Biochemist: The target is an RNA-binding protein from Planctomycetaceae, possibly a single domain of it: MPPSILTLDQFLKQQGWVATGGHAKFVIQEGEVTVNGEIDTRRGRKMRIGDLVEWNGEAATVPEGSGALPTDPPAGDPTTNS

The starting antibody Fv, with each chain numbered sequentially, is: VH: QVQLVQSGAEVKKPGSSVKVSCKASGGTIKNDNISWVRQAPGQGLEWMGWIKAKNGETNYAQKFQGRVIITADESSNTAYMELNSLKSEDTAVYYCAKTLRFVDNPLSDNSGYLIQIWGQGTMVTVSS VL: DIVLTQTPLSLPVSLGDQASISCRSSQSLVNSEGNTYVHWYLQKPGQSPKLLIYKVSNRASGVPDRFSGSGSGTDFTLKISRVEAEDLGVYFCSQGQEKDPITFGAGTKLELK

The predicted pose of the binder on its target:
């Protein structure tokens, strides 16, 4: 089976901001979490390396090696990340 | 997304005080650090301090310690910066800004800061 | 306080040029966790600063991918692959390391030749 992509609820748990998936689901669905400056209510949002996540007065960026999708490459540069 | 709207321009005499307001919309400031940064005409940016609105904890740059008072009122979703004993050198645009506290490693207390979202600025002119 | 020295202070360009702006720190900005809190802002004429790049290399939402940031330790760079008219203004680097006051570079004015 292919490895799953890191989701927003999993990131909150990895970060240690919530102890359970149920707590993650609650805070996300209540609109308490932003990703890249926008409220995101989807617990299953697939994360990208470098995404800026905020909750409860703290922030973190999604790191390399977390199971997140790669950062989008710059447009018009075919050698970027190739 | 949070937006920060500041009070209007002020003209002050030396020795007086100014209090600038910074009202948030599109979200609450309760959990945010709100920084104040100034920019003298034609000059760079100078961080003055921040407040954590949740508990009123402040951190002031040494240069402004004793002259600046930063406060927040949760009920009005507004932060304030008061600068006392004004001098002509205090003529500047004053910005409030939402400031993020990073906790990038949950196994460590290391943190860092990012000024993310800026208010429109308030011009304060100090002249006799 | 941590001093950030930007070079150049003025960068005249033609539209379509590649541009590169340097920010040098008075001390190493790598913490024990490998995180560096160096950021870049653009201030267009008559506007407040706007975040472009955070933590060295992460583009803020809505920032075109012609902007890129890099660096470590004491040396940081902002690059614009092809300058457009909307990119003109003053660029500031900033640091927000824990336990230090937030500081800014003096700015680099990107302007037409």

Where does it sit?

Structural biologist: Mainly on the target's strands from G50 to T61, with helical Q15 alongside. HC CDR3 makes most contacts, joined by LC Y54 and LC K55. I'll mark antibody residues HC or LC; unmarked ones are the target's. All structures and binding effects here are computed estimates, still needing experimental confirmation.

Biochemist: Would F to L at HC position 102 hurt predicted binding?

Structural biologist: No, it should help, actually. The phenylalanine lies against L52, A59 and A60, whereas leucine keeps only A59, and HC D32 now sits near the like-charged E54. Those contacts don't explain the gain. This variant becomes the reference.

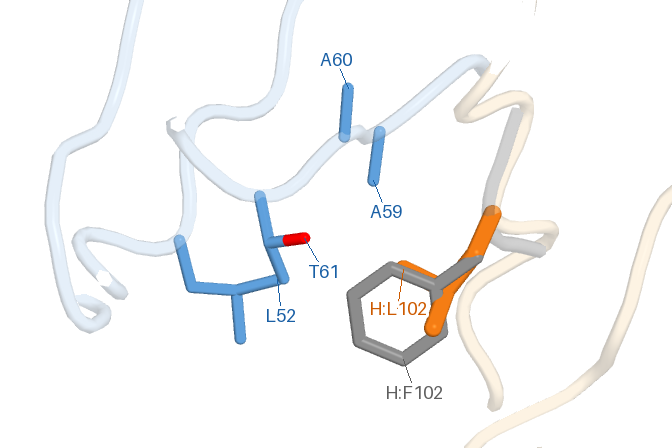
F to L at HC position 102 near L52, A59, A60 and T61, with the old side chain gray, the new one orange and target residues blue. Throughout, dashed lines are the polar contacts of just the one model drawn; some don't hold up in repeat predictions, and the text doesn't count them.

Biochemist: Do K to D at HC position 54 and D to W at HC position 104 together enhance predicted affinity?

Structural biologist: No, it is greatly diminished. HC position 54 merely loses a glancing contact with N56. HC D104, however, hydrogen-bonds to T61's side chain and backbone, while tryptophan only grazes Q15. The HC V103 backbone bond to Q15 also disappears. I suspect the tryptophan, though this step doesn't isolate it.

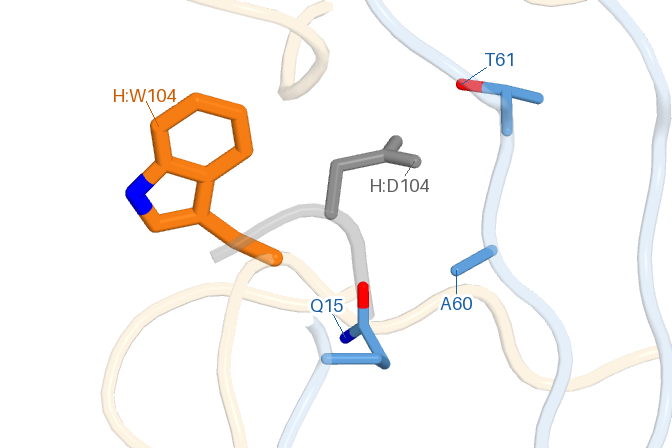
D to W at HC position 104, with Q15, A60 and T61.

Biochemist: With L to I at HC position 102 and P to L at HC position 106, do we lose affinity?

Structural biologist: No, predicted affinity is kept. Isoleucine reaches L52 as well as A59, and HC position 106 trades Q15 for G16. These nonpolar swaps seem tolerated together, but the reference stays.

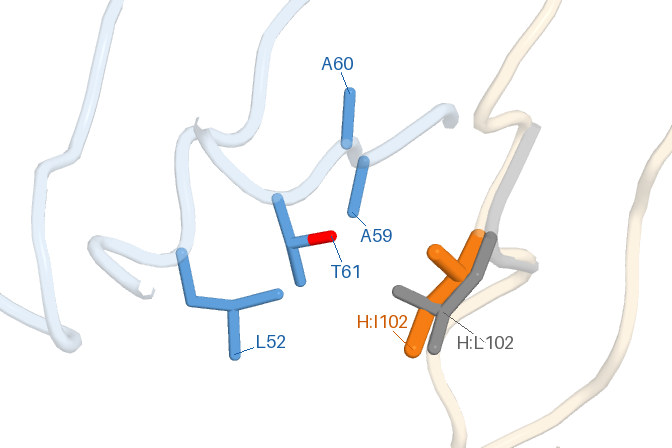
L to I at HC position 102, with L52, A59, A60 and T61.

Biochemist: For L to W at HC position 100 plus Y to F at LC position 54, which way does binding move?

Structural biologist: Sharply downward in the prediction, with no reliable pose to inspect. In the reference, HC L100 nestles against L52, E54 and A59, while LC Y54 contacts L52 and T61 and hydrogen-bonds to G50's backbone. Tryptophan may be too bulky, and phenylalanine lacks the hydroxyl; either could be responsible.

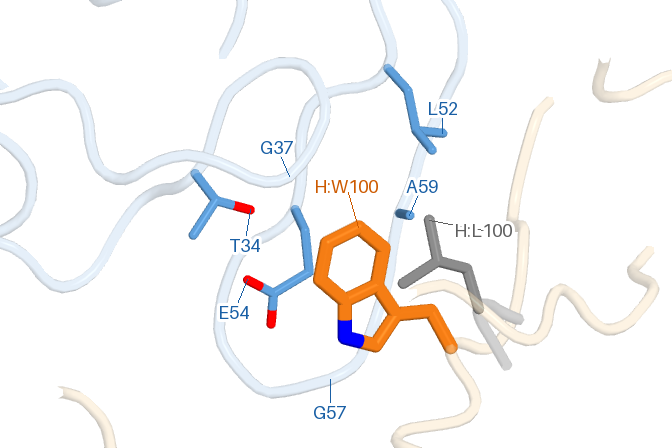
L to W at HC position 100, with T34, G37, L52, E54, G57 and A59.

Biochemist: Claim: D to Y at HC position 104 makes a better binder than the reference. Agree or disagree?

Structural biologist: Disagree; it is predicted to bind worse. Tyrosine gives up the T61 hydrogen bonds and just brushes Q15, although HC Q1 gains contact with E38. Taken with the tryptophan result, this suggests T61 suits a compact hydrogen-bond acceptor better than a large ring.

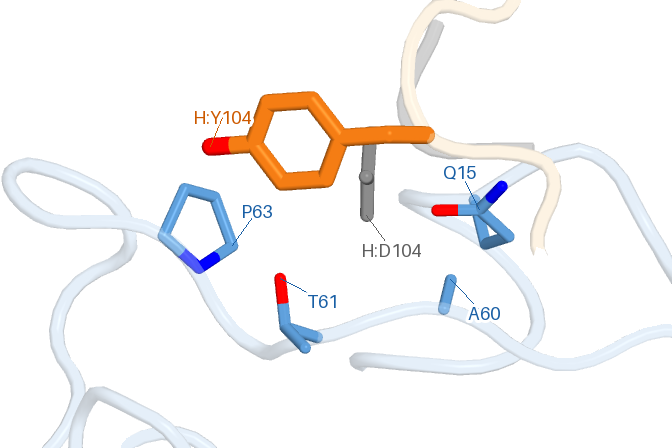
D to Y at HC position 104, with Q15, A60, T61 and P63.

Biochemist: Would D to L at HC position 32 hurt binding?

Structural biologist: No, likely no real effect in the prediction. It removes the negative charge near E54, but the pose moves. HC N33 and HC R101 gain hydrogen bonds to G57's backbone, while HC N31 leaves N56, HC L100 leaves L52 and HC L102 leaves A59. Gains and losses may cancel, and we keep the aspartate.

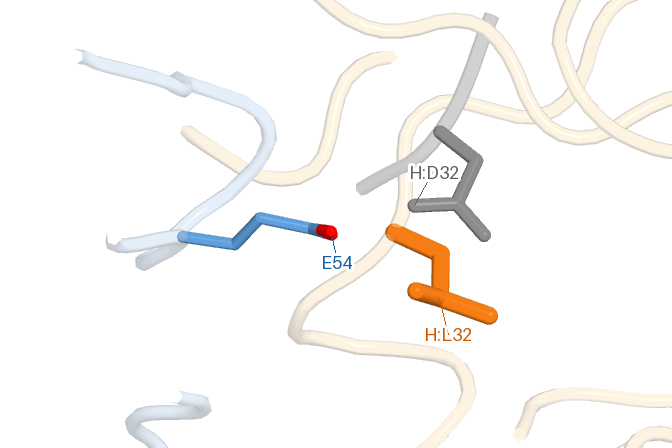
D to L at HC position 32, with E54.

Biochemist: Does K to L at LC position 55 enhance affinity over the reference?

Structural biologist: No, computed affinity is diminished. Leucine still touches T61 but cannot hydrogen-bond to it as lysine does. HC D104 loses its T61 bonds too, and HC V103 its bond to Q15. The lysine may therefore help organize a polar network spanning both antibody chains.

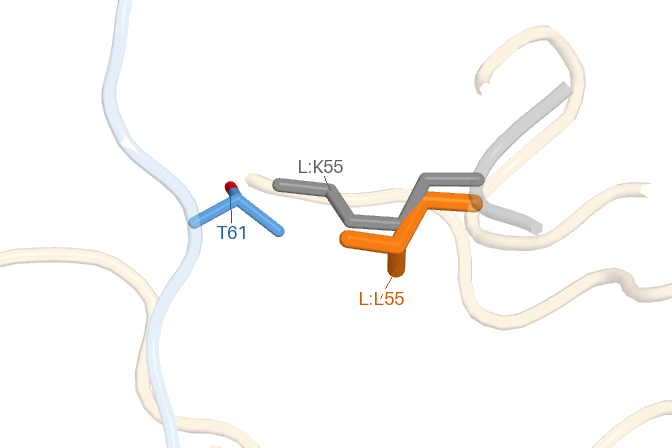
K to L at LC position 55, with T61.

Biochemist: If we make P to H at HC position 106 and Y to S at LC position 54, do we lose affinity?

Structural biologist: Yes, predicted affinity falls. Histidine loses proline's contact with Q15, and serine appears too short to replace tyrosine against G50, L52 and T61. The pose changes, and HC D104 lets go of T61. The substitutions' separate effects remain unknown.

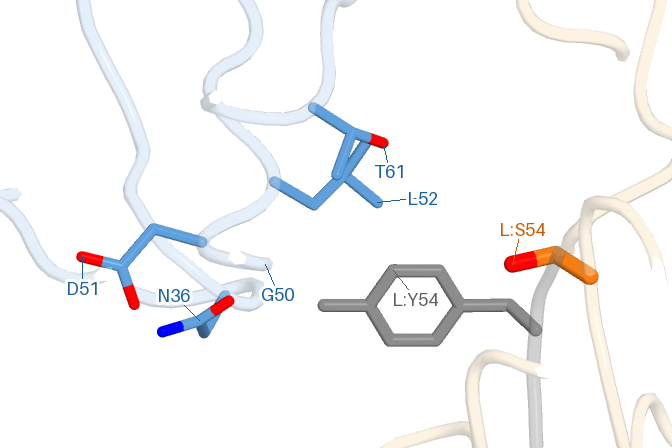
Y to S at LC position 54, with N36, G50, D51, L52 and T61.

Biochemist: Which direction does binding take with V to T at HC position 103 and Q to Y at HC position 116?

Structural biologist: Upward: modelled binding improves. Threonine, shaped much like valine, keeps the backbone bonds to Q15 and A59 and adds a hydroxyl bond to A59's backbone. Glutamine only skims G37, L52 and E54 in the reference; tyrosine rests on L52 and hydrogen-bonds to G37's backbone. Together these apparently outweigh HC R101 losing its E58 salt bridge and A59 backbone bond. Both carry into the new reference.

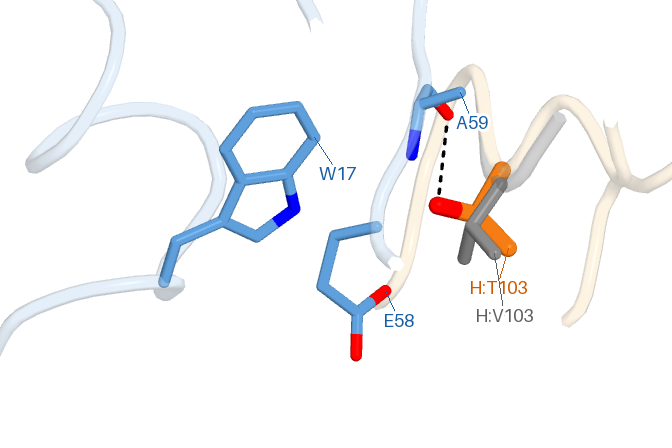
V to T at HC position 103, with W17, E58 and A59.

Biochemist: Claim: I to S at HC position 29 with T to V at HC position 103 binds better. Agree?

Structural biologist: Disagree; it's predicted to be about equal, so the reference stands. Neither residue at HC position 29 steadily touches the target, but HC T28 gains E32 and I39 while HC N31 leaves G57. Valine drops the hydroxyl bond and keeps the backbone bonds. That hydroxyl may be dispensable, or the other substitution may compensate.

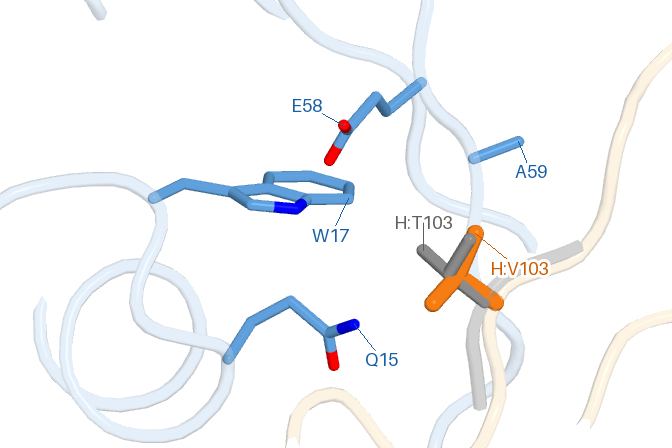
T to V at HC position 103, with Q15, W17, E58 and A59.

Biochemist: Would L to I at HC position 100 and Y to S at HC position 116 hurt?

Structural biologist: Yes, they're predicted to hurt binding. Isoleucine holds E54 but loses L52 and A59, and serine abandons G37 and L52. HC T103 also loses its hydroxyl bond, though HC L102 gains A60. Uncovering hydrophobic L52 from both positions is a plausible cause.

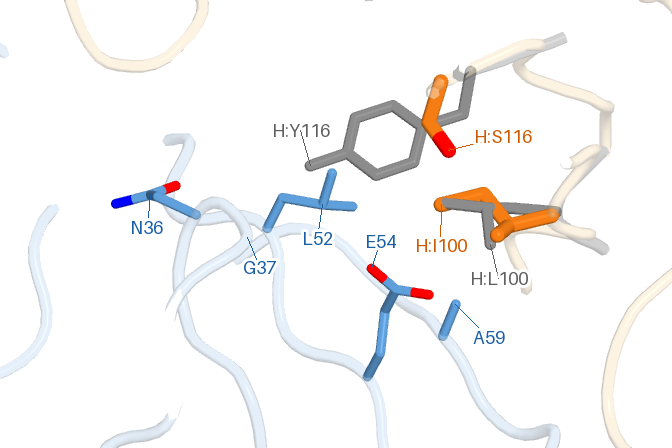
L to I at HC position 100 and Y to S at HC position 116, with N36, G37, L52, E54 and A59.

Biochemist: Do Y to N at HC position 116 and S to T at LC position 61 enhance affinity?

Structural biologist: No, predicted affinity is comparable, and neither is kept. Asparagine surrenders G37 and L52 for a faint contact with E54. Threonine hydrogen-bonds to the backbone of N36, which serine only grazes. That may offset the loss; either way, the tyrosine looks replaceable in this pairing.

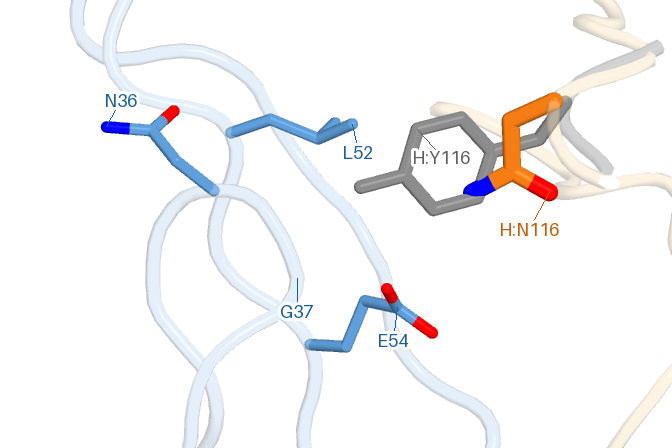
Y to N at HC position 116, with N36, G37, L52 and E54.

Biochemist: With I to S at HC position 29 and N to Q at HC position 31, do we lose affinity?

Structural biologist: No, we're predicted to gain it, and this becomes the reference. Yet neither new side chain steadily contacts the target: glutamine loses asparagine's contacts with N56 and G57, while HC T28 gains E32. Perhaps HC CDR1 settles differently, but the contacts offer little explanation, and neither substitution can take sole credit.

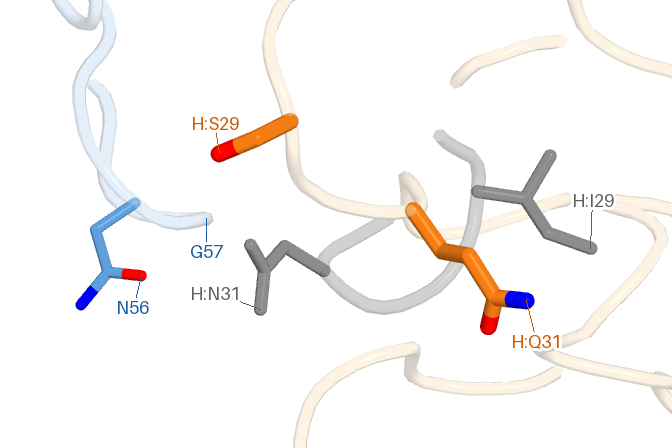
N to Q at HC position 31 and I to S at HC position 29, with N56 and G57.

Biochemist: For R to Q at HC position 101 and N to G at HC position 105, which way does binding go?

Structural biologist: There's no predicted change, so the reference holds. The arginine, already without its salt bridge, only skims A59, as does glutamine. Glycine brushes Q15 where asparagine has no steady contact, and HC T103 loses its hydroxyl bond. Both replaced side chains seem peripheral here.

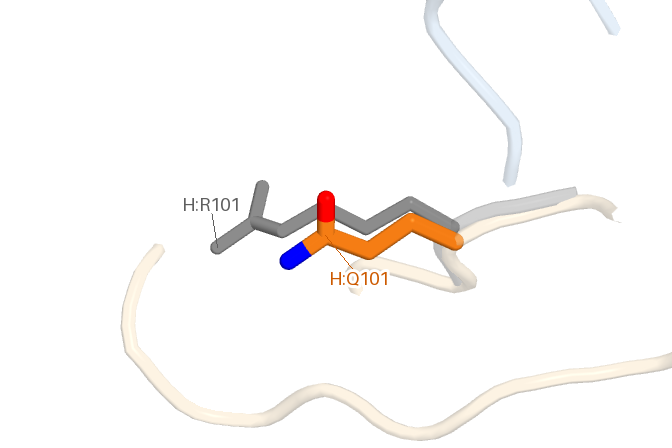
R to Q at HC position 101, with no target residue near enough to draw.

Biochemist: Claim: T to Y at HC position 103 makes a better binder. Agree or disagree?

Structural biologist: Disagree; it is predicted to bind far worse. The backbone bonds to Q15 and A59 survive and the ring meets E58, but the hydroxyl bond to A59 goes and the pose is displaced. Valine lacks that bond too and is tolerated, so bulk is the likelier problem.

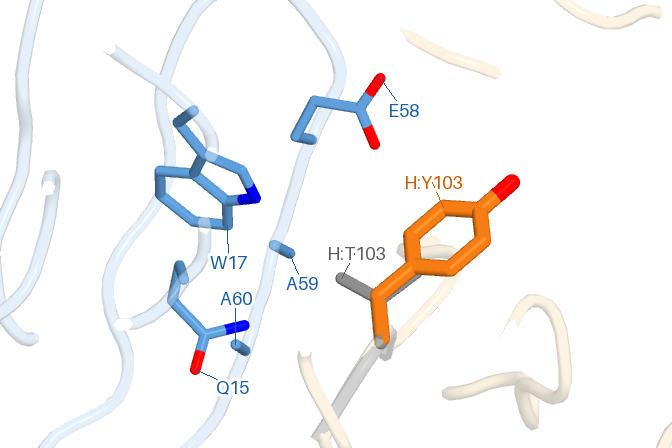
T to Y at HC position 103, with Q15, W17, E58, A59 and A60.

Biochemist: Would R to Q at HC position 101 with Q to P at LC position 97 hurt binding?

Structural biologist: No, the prediction shows no real effect, and neither is adopted. Glutamine again grazes A59 as arginine does, and LC position 97 makes no lasting target contact with either residue, so little changes at the interface.

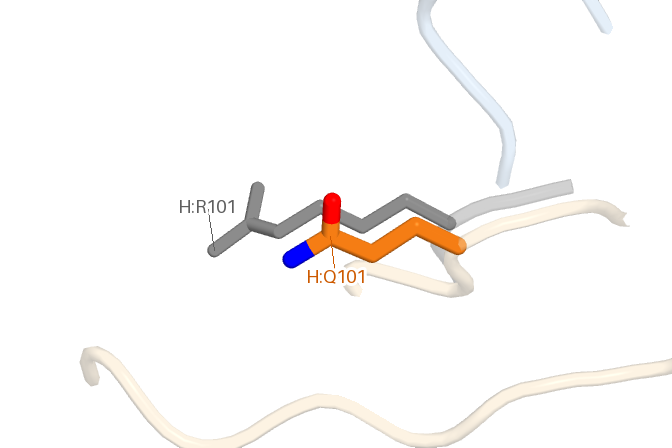
R to Q at HC position 101, with no target residue close enough to show.

Biochemist: Which design is best overall?

Structural biologist: The one carrying HC S29, HC Q31, HC L102, HC T103 and HC Y116. It has a confidently modelled interface and is predicted to bind far better than the start: VH: QVQLVQSGAEVKKPGSSVKVSCKASGGTSKQDNISWVRQAPGQGLEWMGWIKAKNGETNYAQKFQGRVIITADESSNTAYMELNSLKSEDTAVYYCAKTLRLTDNPLSDNSGYLIYIWGQGTMVTVSS VL: DIVLTQTPLSLPVSLGDQASISCRSSQSLVNSEGNTYVHWYLQKPGQSPKLLIYKVSNRASGVPDRFSGSGSGTDFTLKISRVEAEDLGVYFCSQGQEKDPITFGAGTKLELK

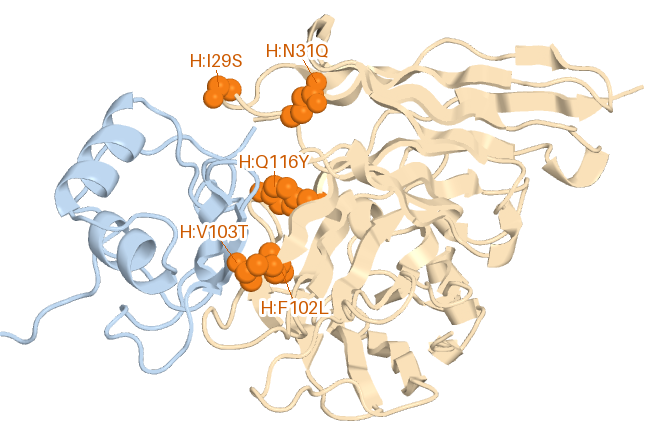
The whole final complex, with the target pale blue, the binder pale orange and side chains that differ from the start as orange spheres.

Biochemist: What does this target want from a binder?

Structural biologist: The predictions favor nonpolar cover over L52 and A59, bordered by hydrogen bonds. That means leucine at HC position 100, an aliphatic side chain at HC position 102, and small, branched threonine or valine at HC position 103, whose backbone engages Q15 and A59. T61 suits the polar pair HC D104 and LC K55. LC Y54 and HC Y116 reach the backbone at G50 and G37, although their individual worth isn't isolated. HC K98 pairs with E54 throughout from start to final design, but is never varied.

They disfavor large rings at HC positions 103 and 104, and leucine in place of LC K55. More tentatively, avoid tryptophan at HC position 100, replacing LC Y54, or withdrawing several contacts from L52 at once.